# Designing a minibinder for a 3-hydroxyisobutyrate dehydrogenase-like protein

The target is an NADP-dependent 3-hydroxyisobutyrate dehydrogenase-like protein from Actinomycetes.

Target sequence: MVGGDDRTYARVEPILRVLGKPTHIGANGQGLALKLAINISLAVQMLALSEGLLLADRSGVDRKLALQVMTESAIGSPMLKARAPLVLQLPDEAWFEIRLMQKDVDLALDLGRSLGVPLPSTISADEVLAVARTLGFARRDIAAFFAVLDQLTSDR

Starting binder: SWIDAFLEFYKGLDDHEKIVAVTELEDVAVGAIDEIIKDEEKKQEYMRIAFKAYNGFMESDDEGEKEEYVKIILEVLQEVLDES

The predicted pose of the binder on its target:
């Protein structure tokens, strides 16, 4: 039971309705598989955003405008929109470190091999994560994909 | 409190169900931050806390730690709702 005024209750009511209808899958260990599925989608989405942004940037489109359009359009997501500010200004403390994402990606690739599930975009993300670690971004946020690609392009 | 109610419900779930419930909680929290907090610096700080807690929940192997991360997300949501 949510306490407080009616306005507060209305805002939390959707959560409470979800609480009343749990999904039962009954199989132990499926939590790891779901975690990996979520995180490889995050990795690939952040990489795709970073590639598109760099392409636009090097074509003369303003970075801030391009990022805003991409994250706020129908191809964006609430997660990408929330993380967008980090792409152009990496935080001092990572929200999700590249080394931790690489661990999840490696586990996902292993699981895909064992189940016969192809993960081609995840393979590409793994390669960029490995390059990012070589360049010293291991403890930086996964939003650093843009900076990694920018640095490789600016080689300068 | 509704935070206590969520935590009691959460404790009764299996691993998969916990991820579903917490992922939906995170979605509600992120949506609330985006719609209610107008100051961009304050919005980013709430987003930072919510996403770090969600990642902590997903990466932790300890149920006590997972519960603390879930509690952080719930508290962010409550603070944001109180801003309105």
């Amino acid at each position: 039971m949510v306490g407080g005024d009616d306005r507060t209750y209305a805002r939390v009511e959707p959560i409470l309705r979800v609480l009343g209808k749990p999904t039962h899958i009954g199989a132990n260990g499926q939590g790891l598989a779901l975690k990996l599925a979520i995180n490889i989608s995050l990795a690939v989405q952040m990489l795709a955003l970073s590639e598109g942004l760099l392409l636009a940037d090097r074509s003369g489109v303003d970075r801030k405008l391009a990022l805003q359009v991409m994250t706020e359009s129908a191809i964006g997501s609430p997660m990408l929109k929330a993380r967008a500010p980090l792409v152009l200004q990496l935080p001092d403390e990572a929200w999700f470190e590249i080394r931790l994402m690489q661990k999840d990606v490696d586990l996902a690739l292993d699981l895909g091999r064992s189940l016969g599930v192809p993960l081609p975009s995840t393979i590409s993300a793994d390669e960029v994560l490995a390059v990012a670690r070589t360049l010293g971004f291991a403890r930086r946020d996964i939003a650093a994909f843009f900076a990694v690609l920018d640095q490789l392009t600016s080689d300068r | 409190s509704w935070i206590d109610a969520f935590l009691e419900f959460y404790k009764g779930l299996d691993d998969h169900e916990k991820i579903v419930a917490v992922t939906e909680l995170e979605d509600v929290a992120v949506g609330a931050i985006d719609e209610i907090i107008k100051d961009e610096e304050k919005k980013q700080e709430y987003m930072r806390i919510a996403f770090k807690a969600y990642n902590g929940f997903m990466e932790s192997d300890d149920e006590g730690e997972k519960e603390e991360y879930v509690k952080i997300i719930l508290e962010v949501l409550q603070e944001v709702l109180d801003e309105s």

All structures and effects described here come from computer modelling and have not been verified by experiment.

## Mutant 1

What happens when the starting binder, the first parent, takes the swaps F to K at position 9 and M to F at position 47?

Prediction: Predicted binding is essentially unchanged, so the parent stays. Binder K9 rests against target L19 as phenylalanine did, probably through its hydrocarbon stem. Binder F47 takes over methionine's contacts with target A82 and W95.

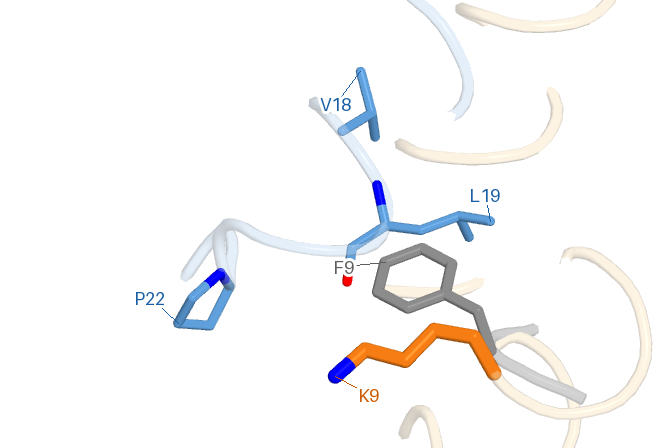
F to K at position 9 near target V18, L19 and P22, with the old side chain gray, the new one orange and target residues blue. Dashes in these pictures mark polar contacts in a single prediction; the text follows the consensus of the predictions, so the two can differ.

## Mutant 2

How does the binder fare with E to R at position 17 and I to Q at position 19, both in helix 2?

Prediction: It is predicted to bind far worse, and the swaps are dropped. In the parent, E17 hydrogen-bonds to target H24, while I19 lies against target G31 and L34. The mutant cannot be placed reliably, so it is unclear whether charge reversal, added polarity or both are responsible.

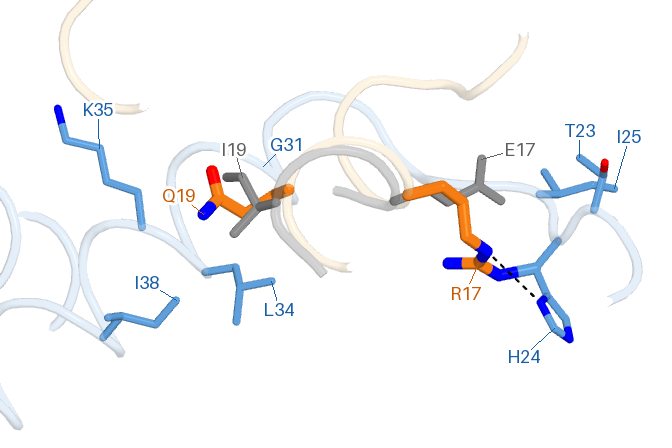
E to R at position 17 and I to Q at position 19, near target H24, G31 and L34.

## Mutant 3

What follows from Q to N at position 44 and L to Y at position 81?

Prediction: Predicted affinity is lower, and the parent is kept. Its Q44, in helix 3, touches target W95, and its L81, in helix 4, touches target R11. Shortening one or enlarging the other could disturb the fit, but the mutant's modelled position is too uncertain to tell.

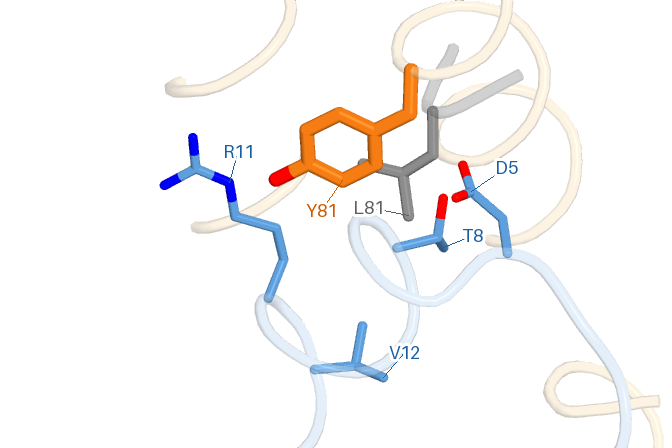
L to Y at position 81, near target T8, R11 and V12.

## Mutant 4

What is the effect of F to K at position 6 and I to V at position 36?

Prediction: Expected affinity stays about level, and neither swap is retained. Binder K6, in helix 1, preserves the contact with target L19 and adds a hydrogen bond to the backbone of target L16. Position 36 remains peripheral, with valine just grazing target R11.

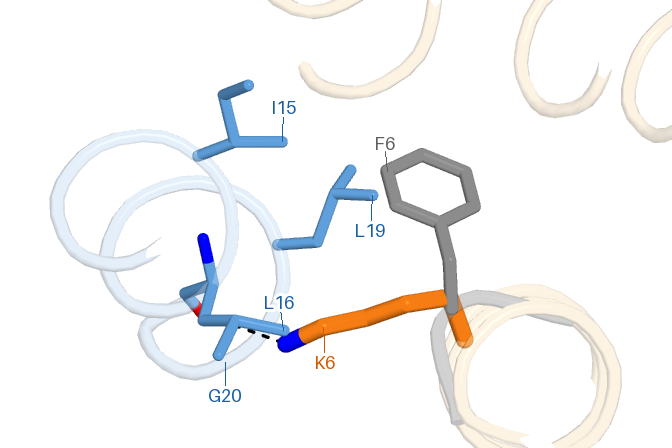
F to K at position 6, near target L16 and L19.

## Mutant 5

How does helix 2 respond to I to V at position 19 and E to Q at position 24?

Prediction: Predicted binding is improved, and this mutant becomes the parent. Binder V19 meets target G31 and L34 as isoleucine did, while Q24, like glutamate, only brushes target V18. Binder E59 gains contact with target F96. A smaller side chain at 19 or one less charge may help, but the contacts offer no clear explanation.

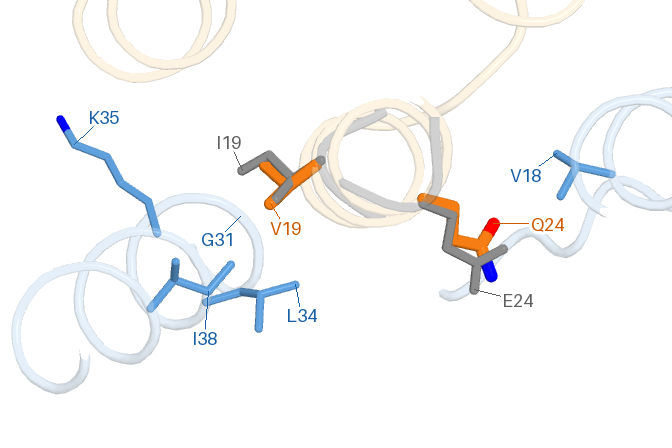
I to V at position 19 and E to Q at position 24, near target V18, G31 and L34.

## Mutant 6

What do H to L at position 16 and E to D at position 17 do?

Prediction: The pair is expected to enhance affinity and is carried forward. Binder H16 touched target I25 and Q30, whereas L16 touches Q30 and L34, plausibly a better nonpolar match. Binder D17 stays against target T23 and H24 but loses the hydrogen bond to H24. Binder D14 gains one to the backbone of target G26. Neither swap can be credited alone.

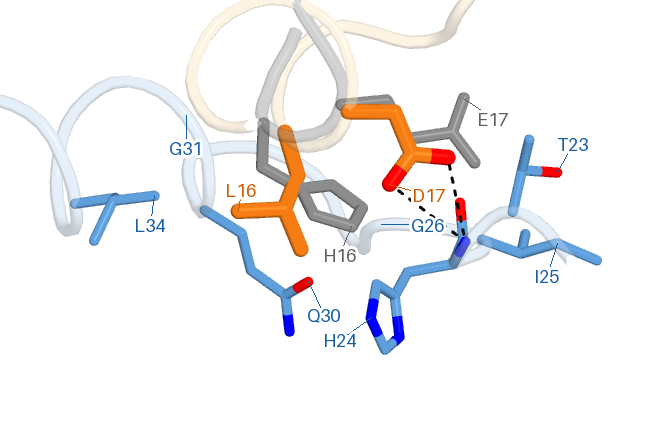
H to L at position 16 and E to D at position 17, near target H24, I25, Q30 and L34.

## Mutant 7

What comes of D to N at position 14, in a loop, with D to E at position 17?

Prediction: Predicted affinity is higher, making this the new parent. The backbone hydrogen bond from binder position 14 moves from target G26 to I25; asparagine can donate such bonds as well as accept them. The longer E17 recovers its hydrogen bond to target H24. Either change may contribute.

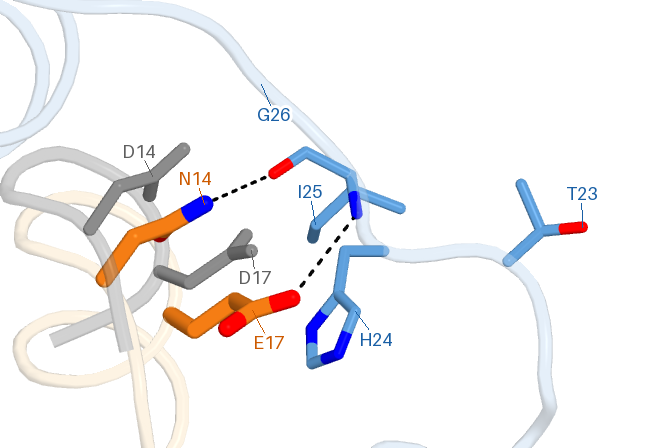
D to N at position 14 and D to E at position 17, near target H24, I25 and G26.

## Mutant 8

What is expected from D to N at position 15 and F to D at position 51?

Prediction: Predicted binding is sharply reduced, so both swaps are discarded. Binder position 15 hardly reaches target G31 in either form. In helix 3, F51 lay against target M79, A82 and W95. D51 keeps only W95 and adds a salt bridge to target R83, while binder R48 loses its bridge to target E93. Replacing a large nonpolar ring with a small charged group is the likelier cause.

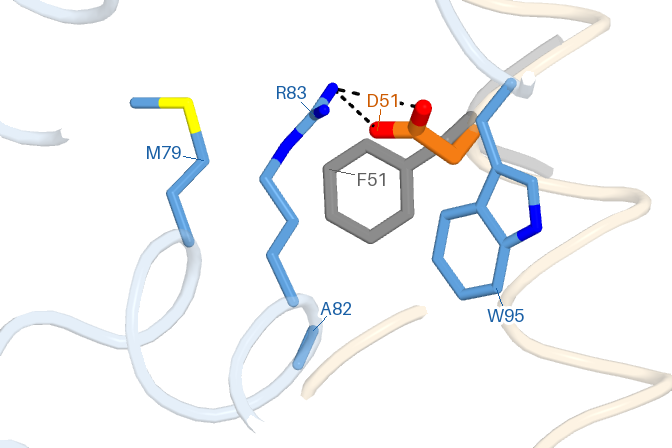
F to D at position 51, near target M79, A82, R83 and W95.

## Mutant 9

How do Q to I at position 24 and N to V at position 55 affect the binder?

Prediction: It is predicted to bind about as well as the parent, which stays. Binder I24 extends the contact with target I15 to P14 and V18. Binder V55 still touches target F96 but cannot make asparagine's hydrogen bond to the target W95 backbone. Gain and loss may cancel.

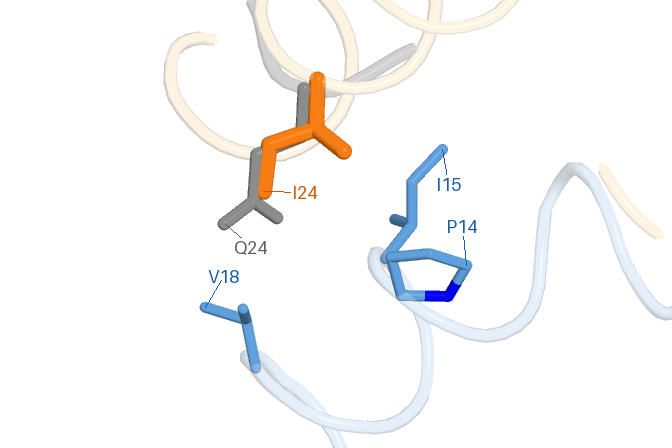
Q to I at position 24, near target P14, I15 and V18.

## Mutant 10

What results from V to A at position 19 and M to Q at position 47?

Prediction: These swaps are expected to reduce affinity greatly and are not kept. Binder V19 touched target G31, L34 and K35, but alanine reaches only K35. Binder Q47 still meets target A82 and W95, now bringing a polar amide to a nonpolar surface. Both changes could weaken hydrophobic packing.

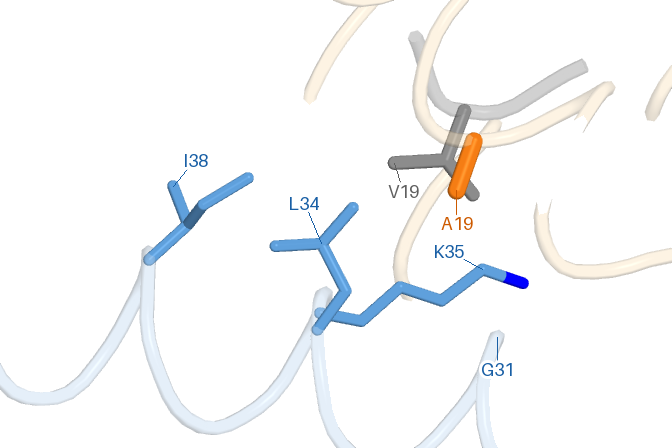
V to A at position 19, near target G31, L34 and K35.

## Mutant 11

What happens with A to T at position 5 and L to Y at position 77?

Prediction: Predicted affinity is much the same, leaving the parent in place. Binder T5 merely skims target L19. In helix 4, L77 grazed target T8 and V12, whereas Y77 lies against R11, V12 and I15 and hydrogen-bonds to the R11 backbone. Loss of the salt bridge between binder R48 and target E93 may offset this.

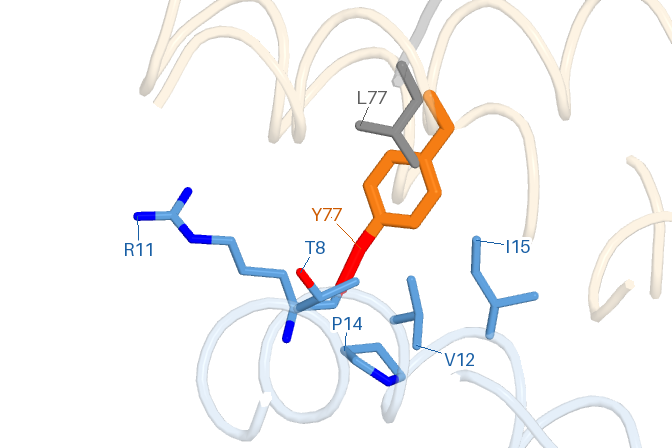
L to Y at position 77, near target R11, V12 and I15.

## Mutant 12

What is the outcome of A to K at position 21 and R to K at position 48?

Prediction: Predicted binding is about unchanged, and the parent remains. Where alanine scarcely touched the target, binder K21 hydrogen-bonds to the backbone of target V18 and L19. Binder K48 preserves arginine's salt bridge to target E93 and contact with W95. Helix 1 trades some contacts for others, perhaps cancelling any gain.

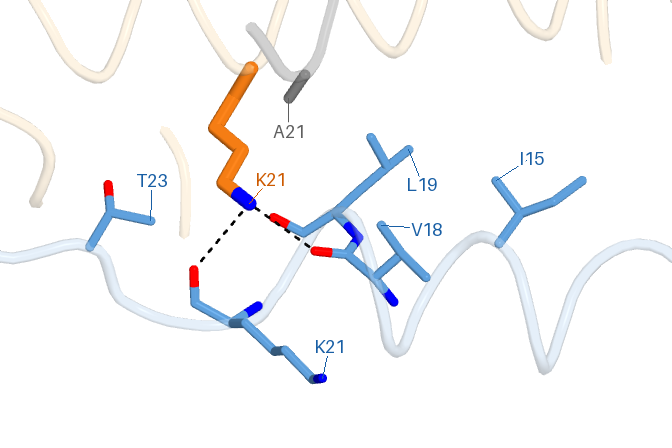
A to K at position 21, near target V18 and L19.

## Mutant 13

How does the binder respond to N to I at position 14 and K to M at position 52?

Prediction: It is predicted to bind worse, so the swaps are set aside. Binder I14 touches target H24 and I25 but forfeits the hydrogen bond to the I25 backbone. Binder M52 stays against target W95 yet cannot form lysine's salt bridge with target E93. Nonpolar contact seems a poor replacement for at least one of these bonds.

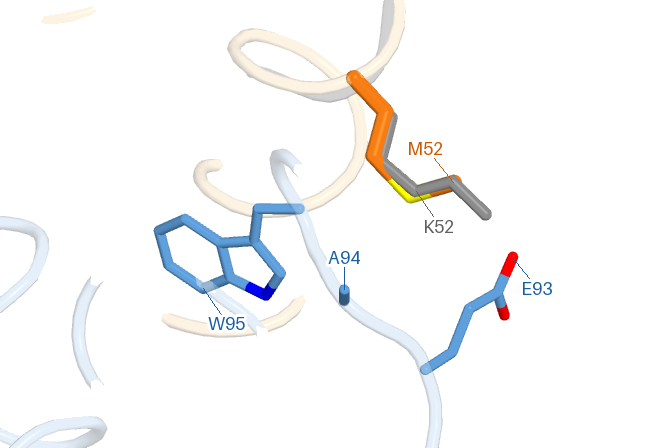
K to M at position 52, near target E93 and W95.

## Mutant 14

What follows from S to R at position 1 and L to I at position 81?

Prediction: Expected affinity hardly moves, and the parent is retained. Binder position 1 has no lasting target contact either way. Binder I81, similar to leucine in size and chemistry, keeps its backbone hydrogen bond to target R7 and its contacts with target T8 and R11.

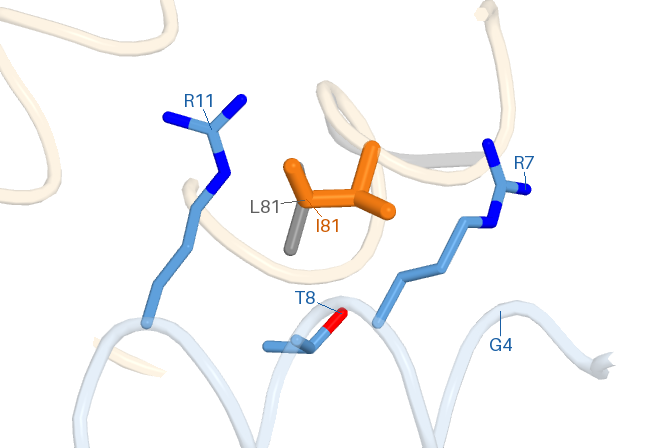
L to I at position 81, near target R7, T8 and R11.

## Mutant 15

What do L to A at position 16 and N to L at position 55 do?

Prediction: Predicted affinity is far lower, and neither swap is kept. Binder L16 covered target I25, Q30, G31 and L34, while alanine reaches only Q30. Binder L55 touches target F96 and L100 but loses the hydrogen bond to the W95 backbone. Mutant 9 tolerated losing that bond, which suggests position 16 matters more, though leucine's bulk at 55 could contribute.

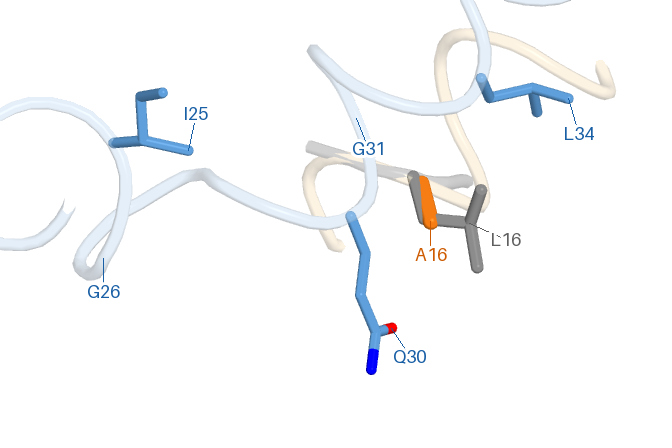
L to A at position 16, near target I25, Q30, G31 and L34.

## Mutant 16

What is the effect of E to T at position 17 and E to W at position 59?

Prediction: Predicted binding is reduced, so the parent stands. The shorter binder T17 loses the hydrogen bond to target H24 and finds no steady partner. Binder W59 lies against target L100, K103 and D104, removing a likely repulsion from D104 but also the salt bridge to K103. The lost polar bonds may outweigh the new packing.

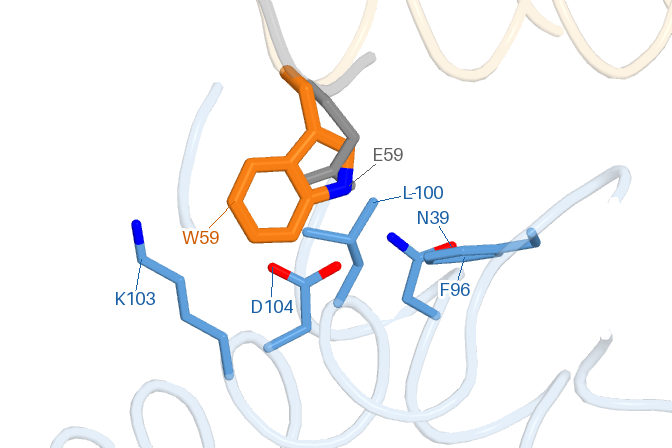
E to W at position 59, near target F96, L100, K103 and D104.

## The best design and what the target wants

Mutant 7 is the best overall and is predicted to bind far better than the starting binder, with a confidently modelled interface. It carries D to N at position 14, H to L at position 16, I to V at position 19 and E to Q at position 24.

Final binder: SWIDAFLEFYKGLNDLEKVVAVTQLEDVAVGAIDEIIKDEEKKQEYMRIAFKAYNGFMESDDEGEKEEYVKIILEVLQEVLDES

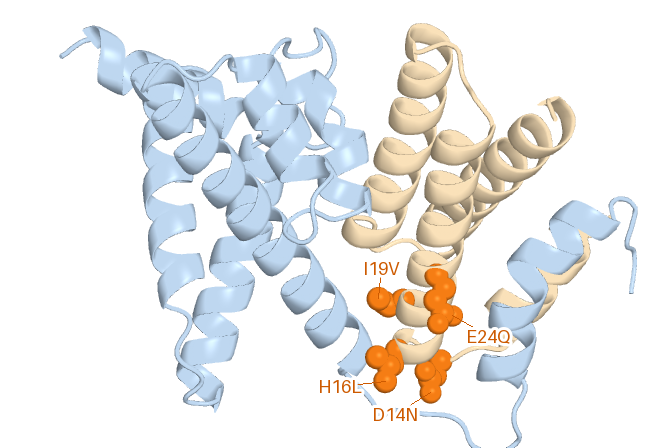
The final complex, with the target pale blue, the binder pale orange and side chains that differ from the start as orange spheres.

The predictions favor nonpolar side chains on two patches: binder L16 and V19 against the target surface around G31 and L34, and binder M47 (or F47) and F51 against target A82 and W95. Around these, they favor binder N14 and E17 for hydrogen bonds to target I25 and H24, positive charges at binder 48 and 52 for target E93, and binder E59 for target K103. Binder W2, F6, F9 and L81 cover the target's N-terminal region, where lysine at 6 or 9 and isoleucine at 81 appear tolerated.

Because the swaps come in pairs, individual roles are inferred. With that caution, the predictions argue against alanine at binder 16 or 19, polar or charged residues at 19, 47 or 51, and trading the polar bonds at 14, 17, 52 or 59 for nonpolar contact or none.